The target is the damage-inducible protein DinB from Alphaproteobacteria.

Target sequence: MSIAVGERILVKGIAMLTLPYRTLMHYKRWATNGLNAVIAENLDRLAADERVLVLRLLDHIQAVDEIFSHNLEARPHGYQAPRSAEIPSFDTLAGKARSTADWYADYADALRPEKVDEVIAFSFANGEPARMTRGEMLLHVAMHAAGHRGQVALLLQKNGIQPYPDRITDFLAAEDAGAQRQVNAEVTP

Starting minibinder sequence: MSEKEKELAEKLEKRLVIELAGEITEEKAEELAKEYVKKTDAEDPEEKLEKALEAVLKKYAGRY

Predicted complex (target, then binder):
Amino acid sequence: MSIAVGERILVKGIAMLTLPYRTLMHYKRWATNGLNAVIAENLDRLAADERVLVLRLLDHIQAVDEIFSHNLEARPHGYQAPRSAEIPSFDTLAGKARSTADWYADYADALRPEKVDEVIAFSFANGEPARMTRGEMLLHVAMHAAGHRGQVALLLQKNGIQPYPDRITDFLAAEDAGAQRQVNAEVTP
Amino acid sequence: MSEKEKELAEKLEKRLVIELAGEITEEKAEELAKEYVKKTDAEDPEEKLEKALEAVLKKYAGRY
């Protein structure tokens, strides 16, 4: 039998320790899906050589995300490099990105505060041994993906395609608007 | 560099720009392409290209 009051106080205080990671993974999902929606509607507007670069950048993000999701769970992934040997189609990349982004959001939601600083020993794709905490691994995938999304956004901009508003402040504003609509719906029938 | 090696270096440079998108400049890709084409020992041009590409990508995989 759990100690209800003590558990709630401990869980609430400890939940603040994981809040940054939960926010980052939910932002990453929102930004990933937003970018891919823009690309899906505009892929044919990219010059052929720049389309290849966009797809390789998306593949690189996806490969790194999968490498780290598997290492977080001590599972083999099969990557020998932080990229696929052949560049996948956009539809394949977008589908995998959605599934992987959902996985990271769920992982961060379930992450126990005492596990954040747990060191994971693994190997980088290049074979070098690595030791990172779970929190450091989540920071890495969030920051790495954001950097490359920016490179993709620049390629879109150069082709006259308006980039997705990929800023955490826009994500937080969208979250606030959604929460306010839910409150309004419950109060005003 | 022979004319054949110059052609391979141009092919390798183009491959590196794609394979290392976002992580390499055209100038650095050109430098590596010339270096690795000269360093790679193979009689068949396609084999030489693939071996050189593999060697660059292995060294420049990054910490992922």
């Amino acid at each position: 039998m759990s100690i209800a009051v003590g558990e709630r106080i401990l869980v609430k205080g400890i939940a603040m320790l994981t809040l940054p990671y939960r926010t980052l993974m939910h932002y990453k999902r929102w930004a990933t899906n937003g970018l891919n929606a823009v690309i899906a509607e505009n892929l044919d507007r990219l010059a052929a050589d720049e389309r290849v670069l966009v797809l390789r950048l998306l593949d690189h993000i996806q490969a790194v995300d999968e490498i780290f999701s598997h290492n977080l769970e001590a599972r083999p992934h099969g990557y020998q490099a932080p990229r696929s040997a052949e560049i996948p189609s956009f539809d394949t990349l977008a589908g995998k990105a959605r599934s992987t982004a959902d996985w990271y959001a769920d992982y961060a939601d379930a992450l126990r505060p005492e596990k954040v600083d747990e060191v994971i020993a693994f190997s980088f794709a290049n074979g070098e041994p690595a030791r990172m905490t779970r929190g450091e691994m989540l920071l890495h995938v969030a920051m790495h993906a954001a950097g490359h999304r920016g490179q993709v956004a620049l390629l879109l901009q150069k082709n006259g395609i308006q980039p997705y508003p990929d800023r955490i402040t826009d994500f937080l504003a969208a979250e606030d608007a959604g929460a306010q609509r839910q409150v309004n719906a419950e109060v005003t029938p | 560099m022979s004319e054949k090696e110059k052609e391979l270096a141009e092919k390798l440079e183009k491959r590196l720009v794609i394979e290392l998108a976002g992580e390499i400049t055209e100038e650095k890709a050109e430098e590596l392409a010339k270096e690795y084409v000269k360093k790679t020992d193979a009689e068949d041009p396609e084999e030489k290209l693939e071996k050189a590409l593999e060697a660059v990508l292995k060294k420049y995989a990054g910490r992922y």

All structures and binding outcomes described here are computational predictions, not experimental measurements.

Design 1 introduces I18L, G62D and Y64N and ranks far worse than the starting binder, which serves as the reference. It cannot be placed reliably on the target. In the reference, binder Ile18 in helix 1 rests against target Val52, and the backbone of Gly62 in the C-terminal tail hydrogen-bonds to target Asn126. Binder Tyr64 lies among target His60, Val64, Pro82, His140 and His144 and makes a backbone hydrogen bond with Ala125. Any of the substitutions could be responsible.

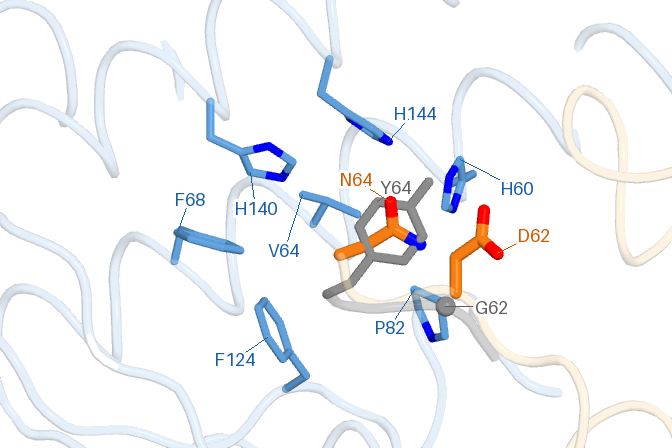
Y64N and G62D near target His60, Phe124, His140 and His144, with old side chains gray, new ones orange and target residues blue. Each close-up shows one of several predicted models, with close polar atoms joined by dashes; only those that persist from model to model count as bonds in the text.

With E19K and L57K, design 2 also ranks far worse, and its position on the target is uncertain. Binder Glu19 in the reference forms a salt bridge with target Arg56 and a backbone hydrogen bond to Arg83, which binder Leu57 in helix 3 grazes. Lysines probably bring repelling charge toward these arginines.

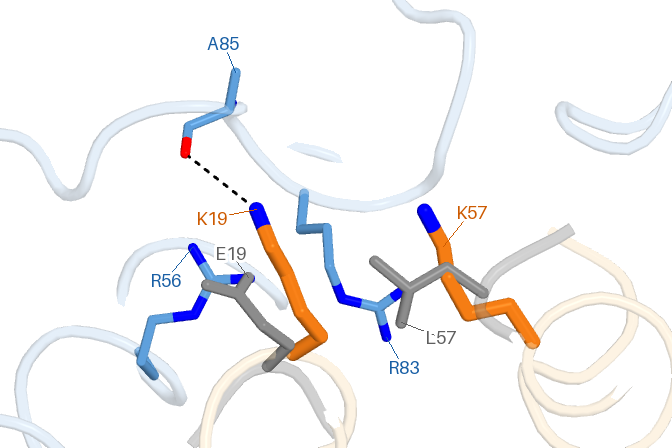
E19K and L57K with target Arg56 and Arg83.

Design 3 combines A21V, K58L, A61R and Y64N. It ranks better and becomes the reference. Binder Val21, in the loop after helix 1, keeps the alanine's contacts with target Arg56 and Leu57 and adds Leu53. In helix 3, Leu58 lies against target Ala81, Ala125 and Asn126, where lysine had no stable partner, and Arg61 leans on target His60 and Pro82. Asn64 trades the tyrosine's broad contact for closer focus on target His60 and His144, hydrogen-bonding to both. Binder Glu19 also gains a salt bridge to target Arg83. Added nonpolar contact plausibly helps, though no substitution is isolated. Y64N, shared with design 1, is evidently tolerated in this combination.

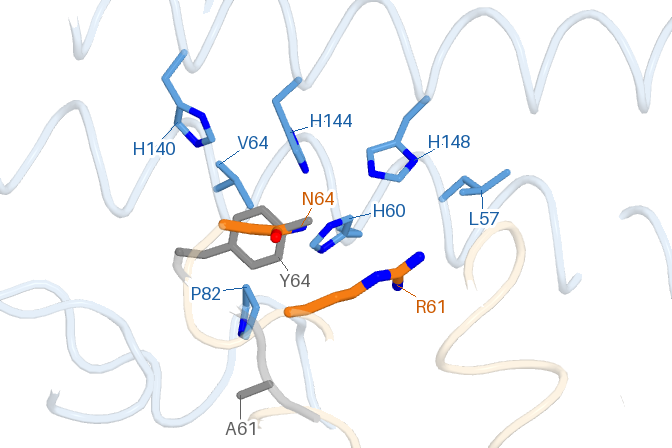
Y64N and A61R with target His60, Pro82, His140 and His144.

E19Q, G62L and R63M leave design 4 ranking far worse, with no dependable binding mode. Glutamine cannot reproduce the salt bridges from binder Glu19 to target Arg56 and Arg83. Methionine likewise lacks the charge of binder Arg63, which pairs with target Glu128 while lying along Phe124. Leucine may also restrict the tail, where Gly62 hydrogen-bonds to the backbone of target Ala125 and Asn126.

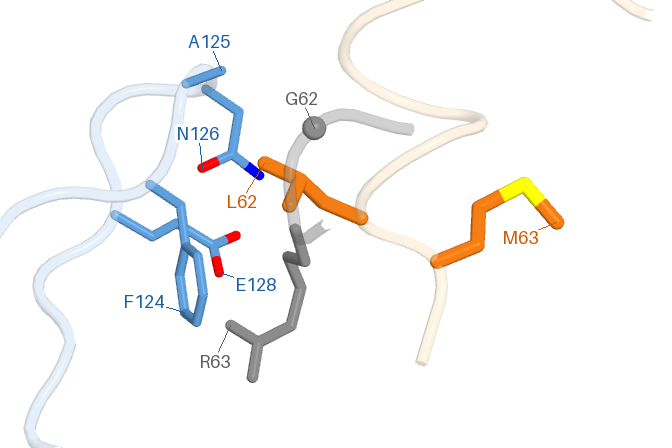
G62L and R63M, laid onto the earlier design's pose, with target Phe124, Ala125, Asn126 and Glu128.

Design 5, carrying E23I, L57K, L58K and R61M, ranks far worse and yields no trustworthy complex. Binder Glu23 only skims target His148 in the reference, so helix 3 seems the likelier cause. There, lysines replace the leucines touching target Arg83 and the surface around Ala81, and methionine replaces the arginine against target His60 and Pro82.

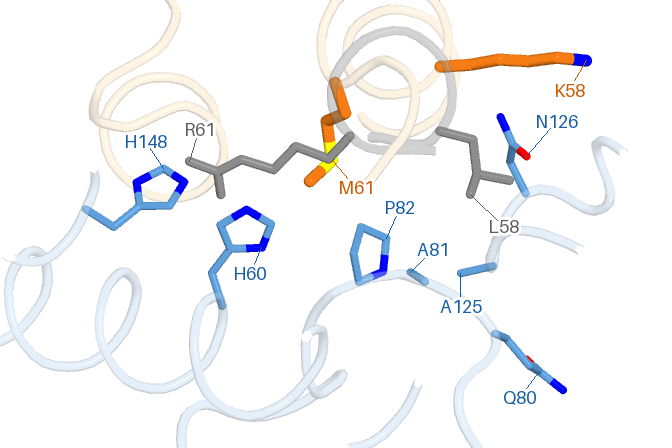
R61M and L58K with target His60, Ala81, Pro82, Ala125 and Asn126.

The substitutions I18D, E54W, L58A and R61L make design 6 rank far worse, again without a reliable placement. Aspartate puts a charge where binder Ile18 meets the nonpolar target Val52 and Leu53, and alanine removes most of the Leu58 side chain. Either could be costly. The effects of replacing binder Arg61, or Glu54 at the edge of target Gln80, cannot be separated from theirs.

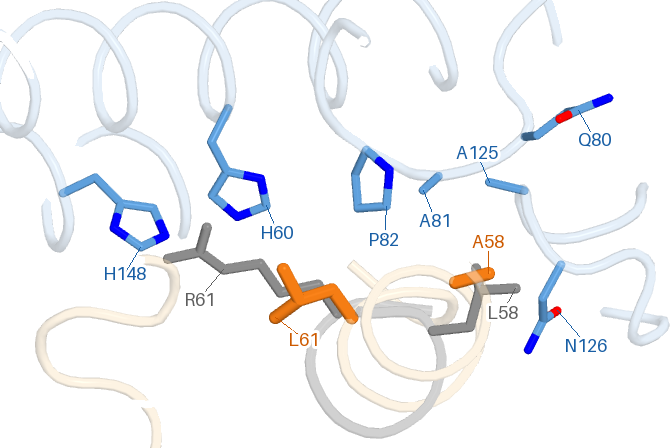
L58A and R61L with target His60, Ala81, Pro82, Ala125 and Asn126.

Design 7 contains I18V and L57V and ranks better, replacing the reference. Binder Val18 retains the contacts with target Val52 and Leu53 and adds Arg56, while binder Val57 touches target Arg83 as the leucine did. The shorter side chains may let the binder sit closer, although the contacts change little.

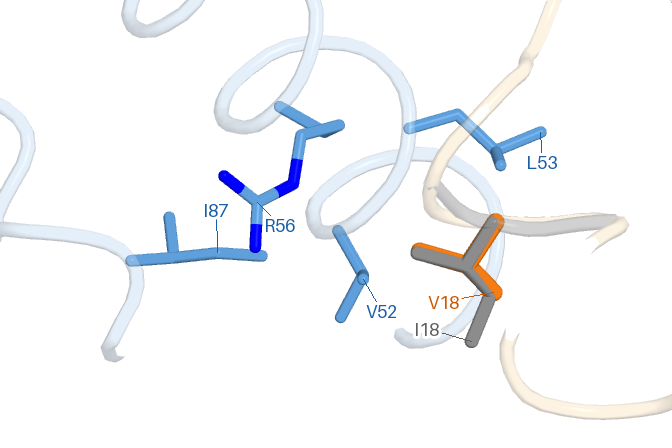
I18V with target Val52, Leu53 and Arg56.

For design 8, the substitutions are V21L, E23D and G62R, and the ranking is far worse. Binder residue 21 leaves target Leu53 and Leu57 for Gln151, and Asp23 loses the glutamate's faint contact with target His148. Arg62 keeps a backbone hydrogen bond to target Asn126 but not to Ala125. Binder Glu19 also loses its salt bridge to target Arg56, and Leu58 separates from target Ala125 and Asn126. Such scattered losses suggest that the larger side chains shift the whole binder.

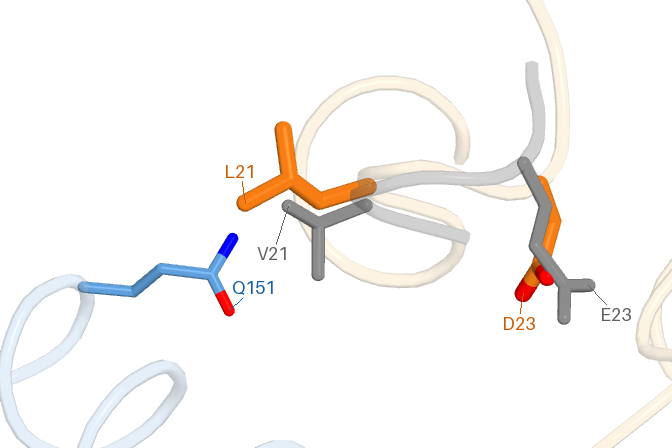
V21L and E23D with target Gln151, the old binder laid onto the new pose.

Design 9 brings together V17L, L58T, G62R and R63L and ranks far worse. Binder residue 17 stays marginal to target Leu53. Thr58 retains target Asn126 but loses Ala81 and Ala125, and Leu63 keeps target Phe124 without the salt bridge to Glu128. Arg62 takes over that bridge but lacks the glycine's backbone bond to target Ala125. Relocating the charge apparently does not offset these losses.

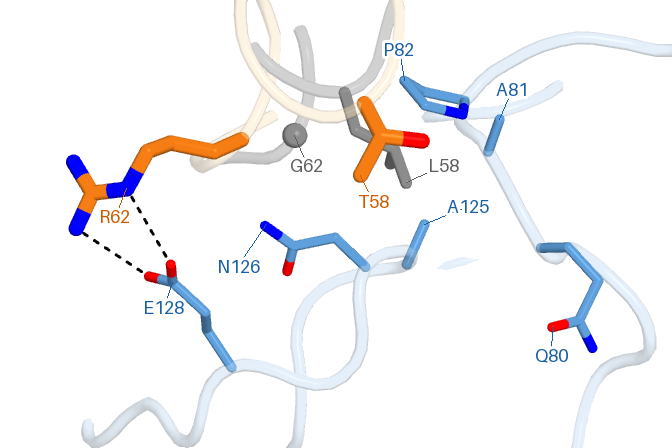
L58T and G62R with target Ala81, Ala125, Asn126 and Glu128.

K4E, E19D and L53Q give design 10, which ranks better and is adopted as the reference. Binder Asp19 preserves the salt bridges to target Arg56 and Arg83 with less side-chain packing. Binder residue 4 has no stable target partner before or after, and residue 53 still only brushes target Arg83. Binder Arg15, close to Arg83 since design 3, is no longer near it, and Val57 also loses that contact. Reduced repulsion, together with a more negative binder, may explain the gain.

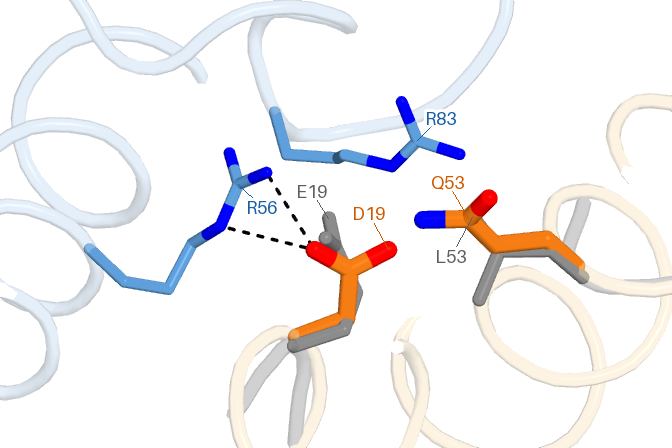
E19D and L53Q with target Arg56 and Arg83.

Design 11 has V21A, R61Y and R63Y and ranks far worse. Binder Ala21 holds target Leu57 but gives up Leu53 and Arg56. Tyr61 adds target Pro82 to the His60 contact, while Tyr63 lies against target Phe124 and Glu128 without a salt bridge. Binder Leu58 and Gly62 both lose target Ala125. The aromatic rings seem not to compensate for the lost charge pairing and looser fit.

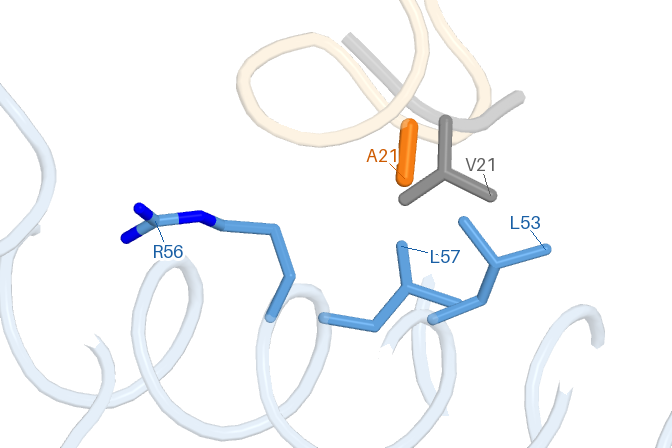
V21A with target Leu53, Arg56 and Leu57.

When V18A, Q53N, L58W and R63K are combined in design 12, it ranks far worse. Binder Ala18 scarcely reaches the valine's partners, target Val52, Leu53 and Arg56. Trp58 gains a hydrogen bond to the backbone of target Gln80 but loses Ala125, and binder Gly62 loses its backbone pairing with target Asn126. Asn53 gains a hydrogen bond to target Arg83, and Lys63 preserves the arginine's contacts. Poorer fit at binder positions 18 and 58 probably outweighs the new polar bonds.

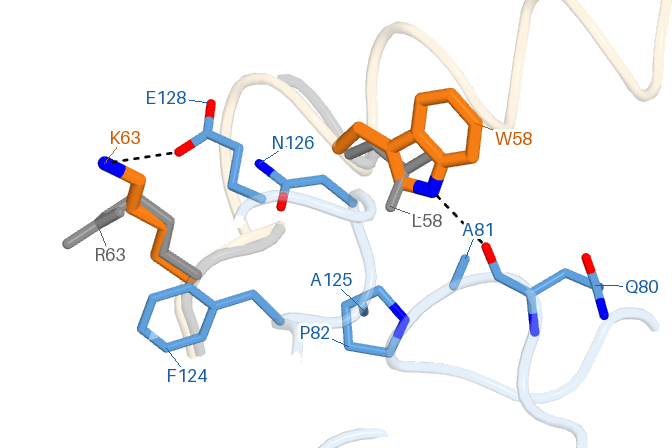
L58W and R63K with target Gln80, Ala81, Phe124, Ala125 and Glu128.

Design 13, with E10K, E23A and E54K, ranks about level with the reference, which is retained. Binder positions 10 and 23 make no lasting target contact in either form. Lys54 turns a glancing contact with target Gln80 into a hydrogen bond, and binder Arg61 gains one to target His60, without evident benefit.

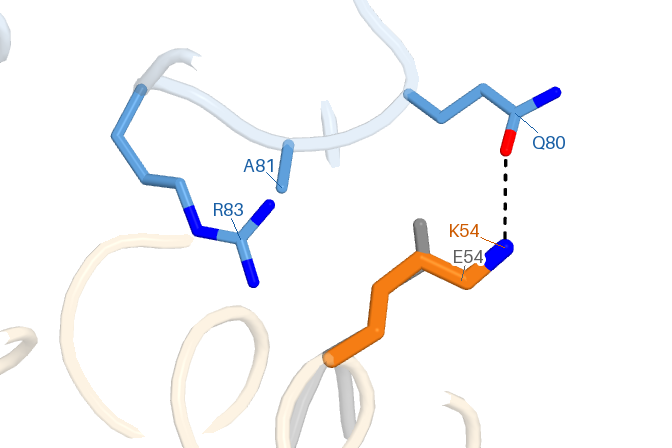
E54K with target Gln80, Ala81 and Arg83.

G22Q, R61Y and R63L produce design 14, which ranks far worse and cannot be positioned with confidence. Binder Gly22 lightly touches target Gln151 in the reference, and a side chain here may crowd or strain the loop. The design also replaces the arginine against target His60 and removes the charge paired with target Glu128, so the cause is ambiguous.

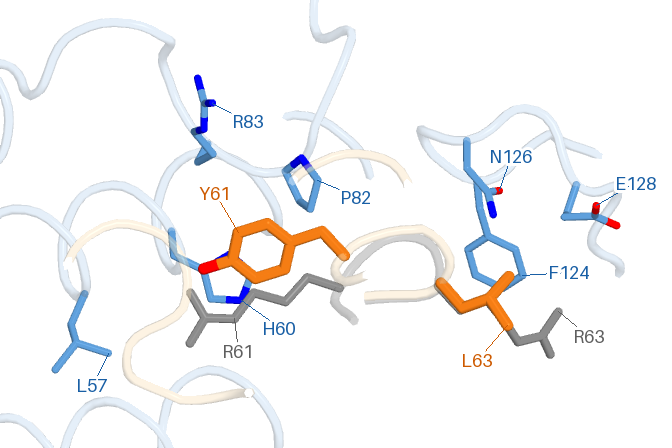
R61Y and R63L with target His60, Pro82, Phe124 and Glu128.

Design 15 makes the substitutions V18A, L58K and N64G and ranks far worse. Binder Ala18 again falls short of the helical patch around target Val52, and Lys58 keeps target Asn126 but neither Ala81 nor Ala125. Gly64 offers only a backbone hydrogen bond to target His144, whereas asparagine engaged both His60 and His144. The combined loss of contact is the likely explanation.

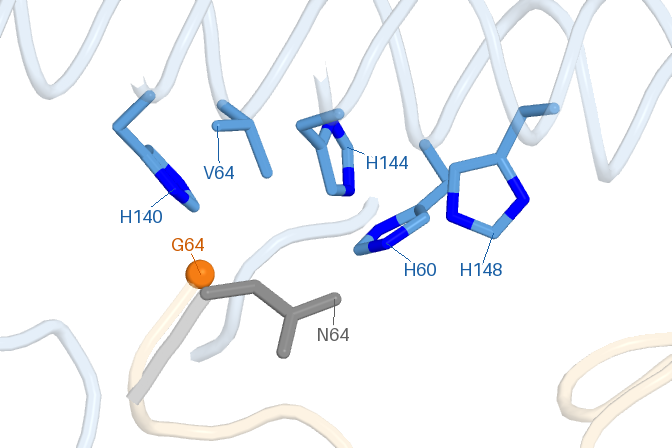
N64G with target His60, His140 and His144.

With V18P and D19V, design 16 ranks far worse. Binder Pro18 only grazes the valine's partners and may distort helix 1. Val19 touches target Arg56 but cannot form the aspartate's salt bridges to Arg56 and Arg83, and binder Val21 loses target Arg56 too. Nonpolar contact appears a poor replacement for charge pairing here.

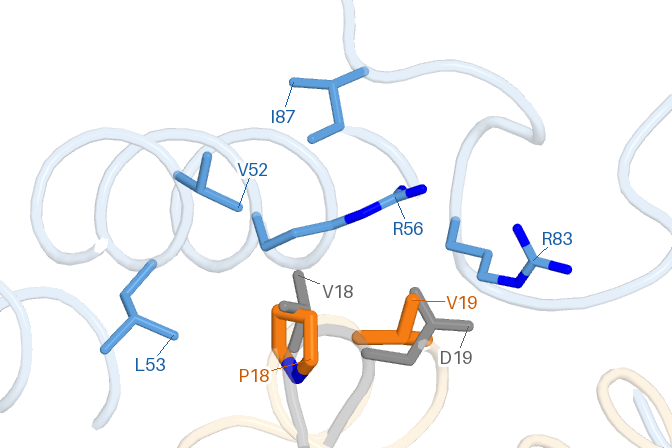
V18P and D19V with target Val52, Leu53, Arg56 and Arg83.

Design 17 introduces V17A, D19E and Q53M and ranks worse. Binder residue 17 remains peripheral to target Leu53. Glu19 keeps the salt bridges and adds packing against target Arg56 and Arg83, and Met53 now rests on Arg83. However, binder Arg15 returns to the vicinity of that like-charged residue, and Val21 loses target Arg56. The result is consistent with the repulsion proposed for design 10, though it does not isolate it.

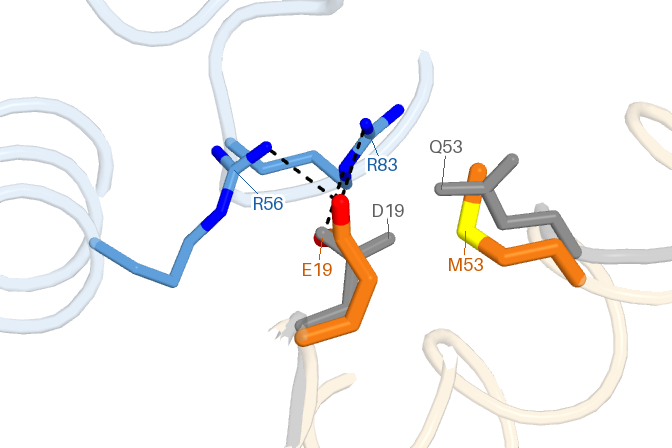
D19E and Q53M with target Arg56 and Arg83.

Design 10 is therefore the best overall, ranking far better than the starting binder, with a confidently predicted interface. It carries K4E, I18V, E19D, A21V, L53Q, L57V, K58L, A61R and Y64N.

Final sequence: MSEEEKELAEKLEKRLVVDLVGEITEEKAEELAKEYVKKTDAEDPEEKLEKAQEAVVLKYRGRN

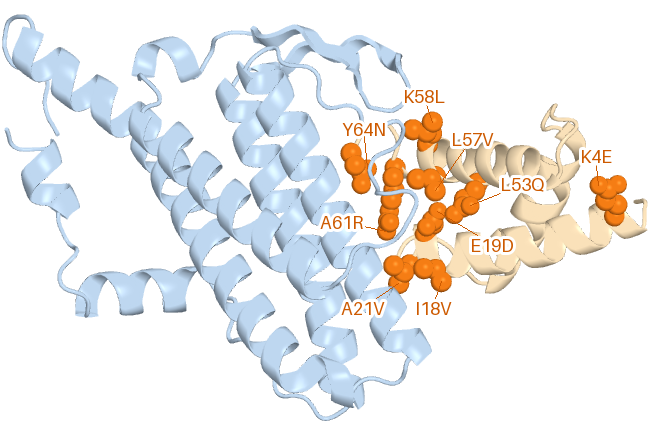
The final complex, with the target pale blue, the binder pale orange and side chains that differ from the start as orange spheres.

The predictions favor compact nonpolar side chains, valine in the best design, at binder positions 18 and 21, against target Val52, Leu53, Arg56 and Leu57. They favor an acid at binder position 19, between target Arg56 and Arg83, with aspartate in the highest-ranked combination. Along helix 3, they favor Leu58 against target Ala81, Ala125 and Asn126, and Arg61 against target His60. In the tail, Gly62 pairs with the backbone of target Ala125 and Asn126, Arg63 spans target Phe124 and Glu128, and Asn64 hydrogen-bonds to target His60 and His144.

Designs tend to rank worse when they bring positive charge near target Arg56 or Arg83, remove the charge at binder position 19 or 63, or replace Gly62. The same holds for shrinking binder Val18 or departing from Val21 or Leu58. Added peripheral hydrogen bonds bring no clear predicted gain. Because substitutions are always made in combination, these preferences are inferences rather than isolated effects.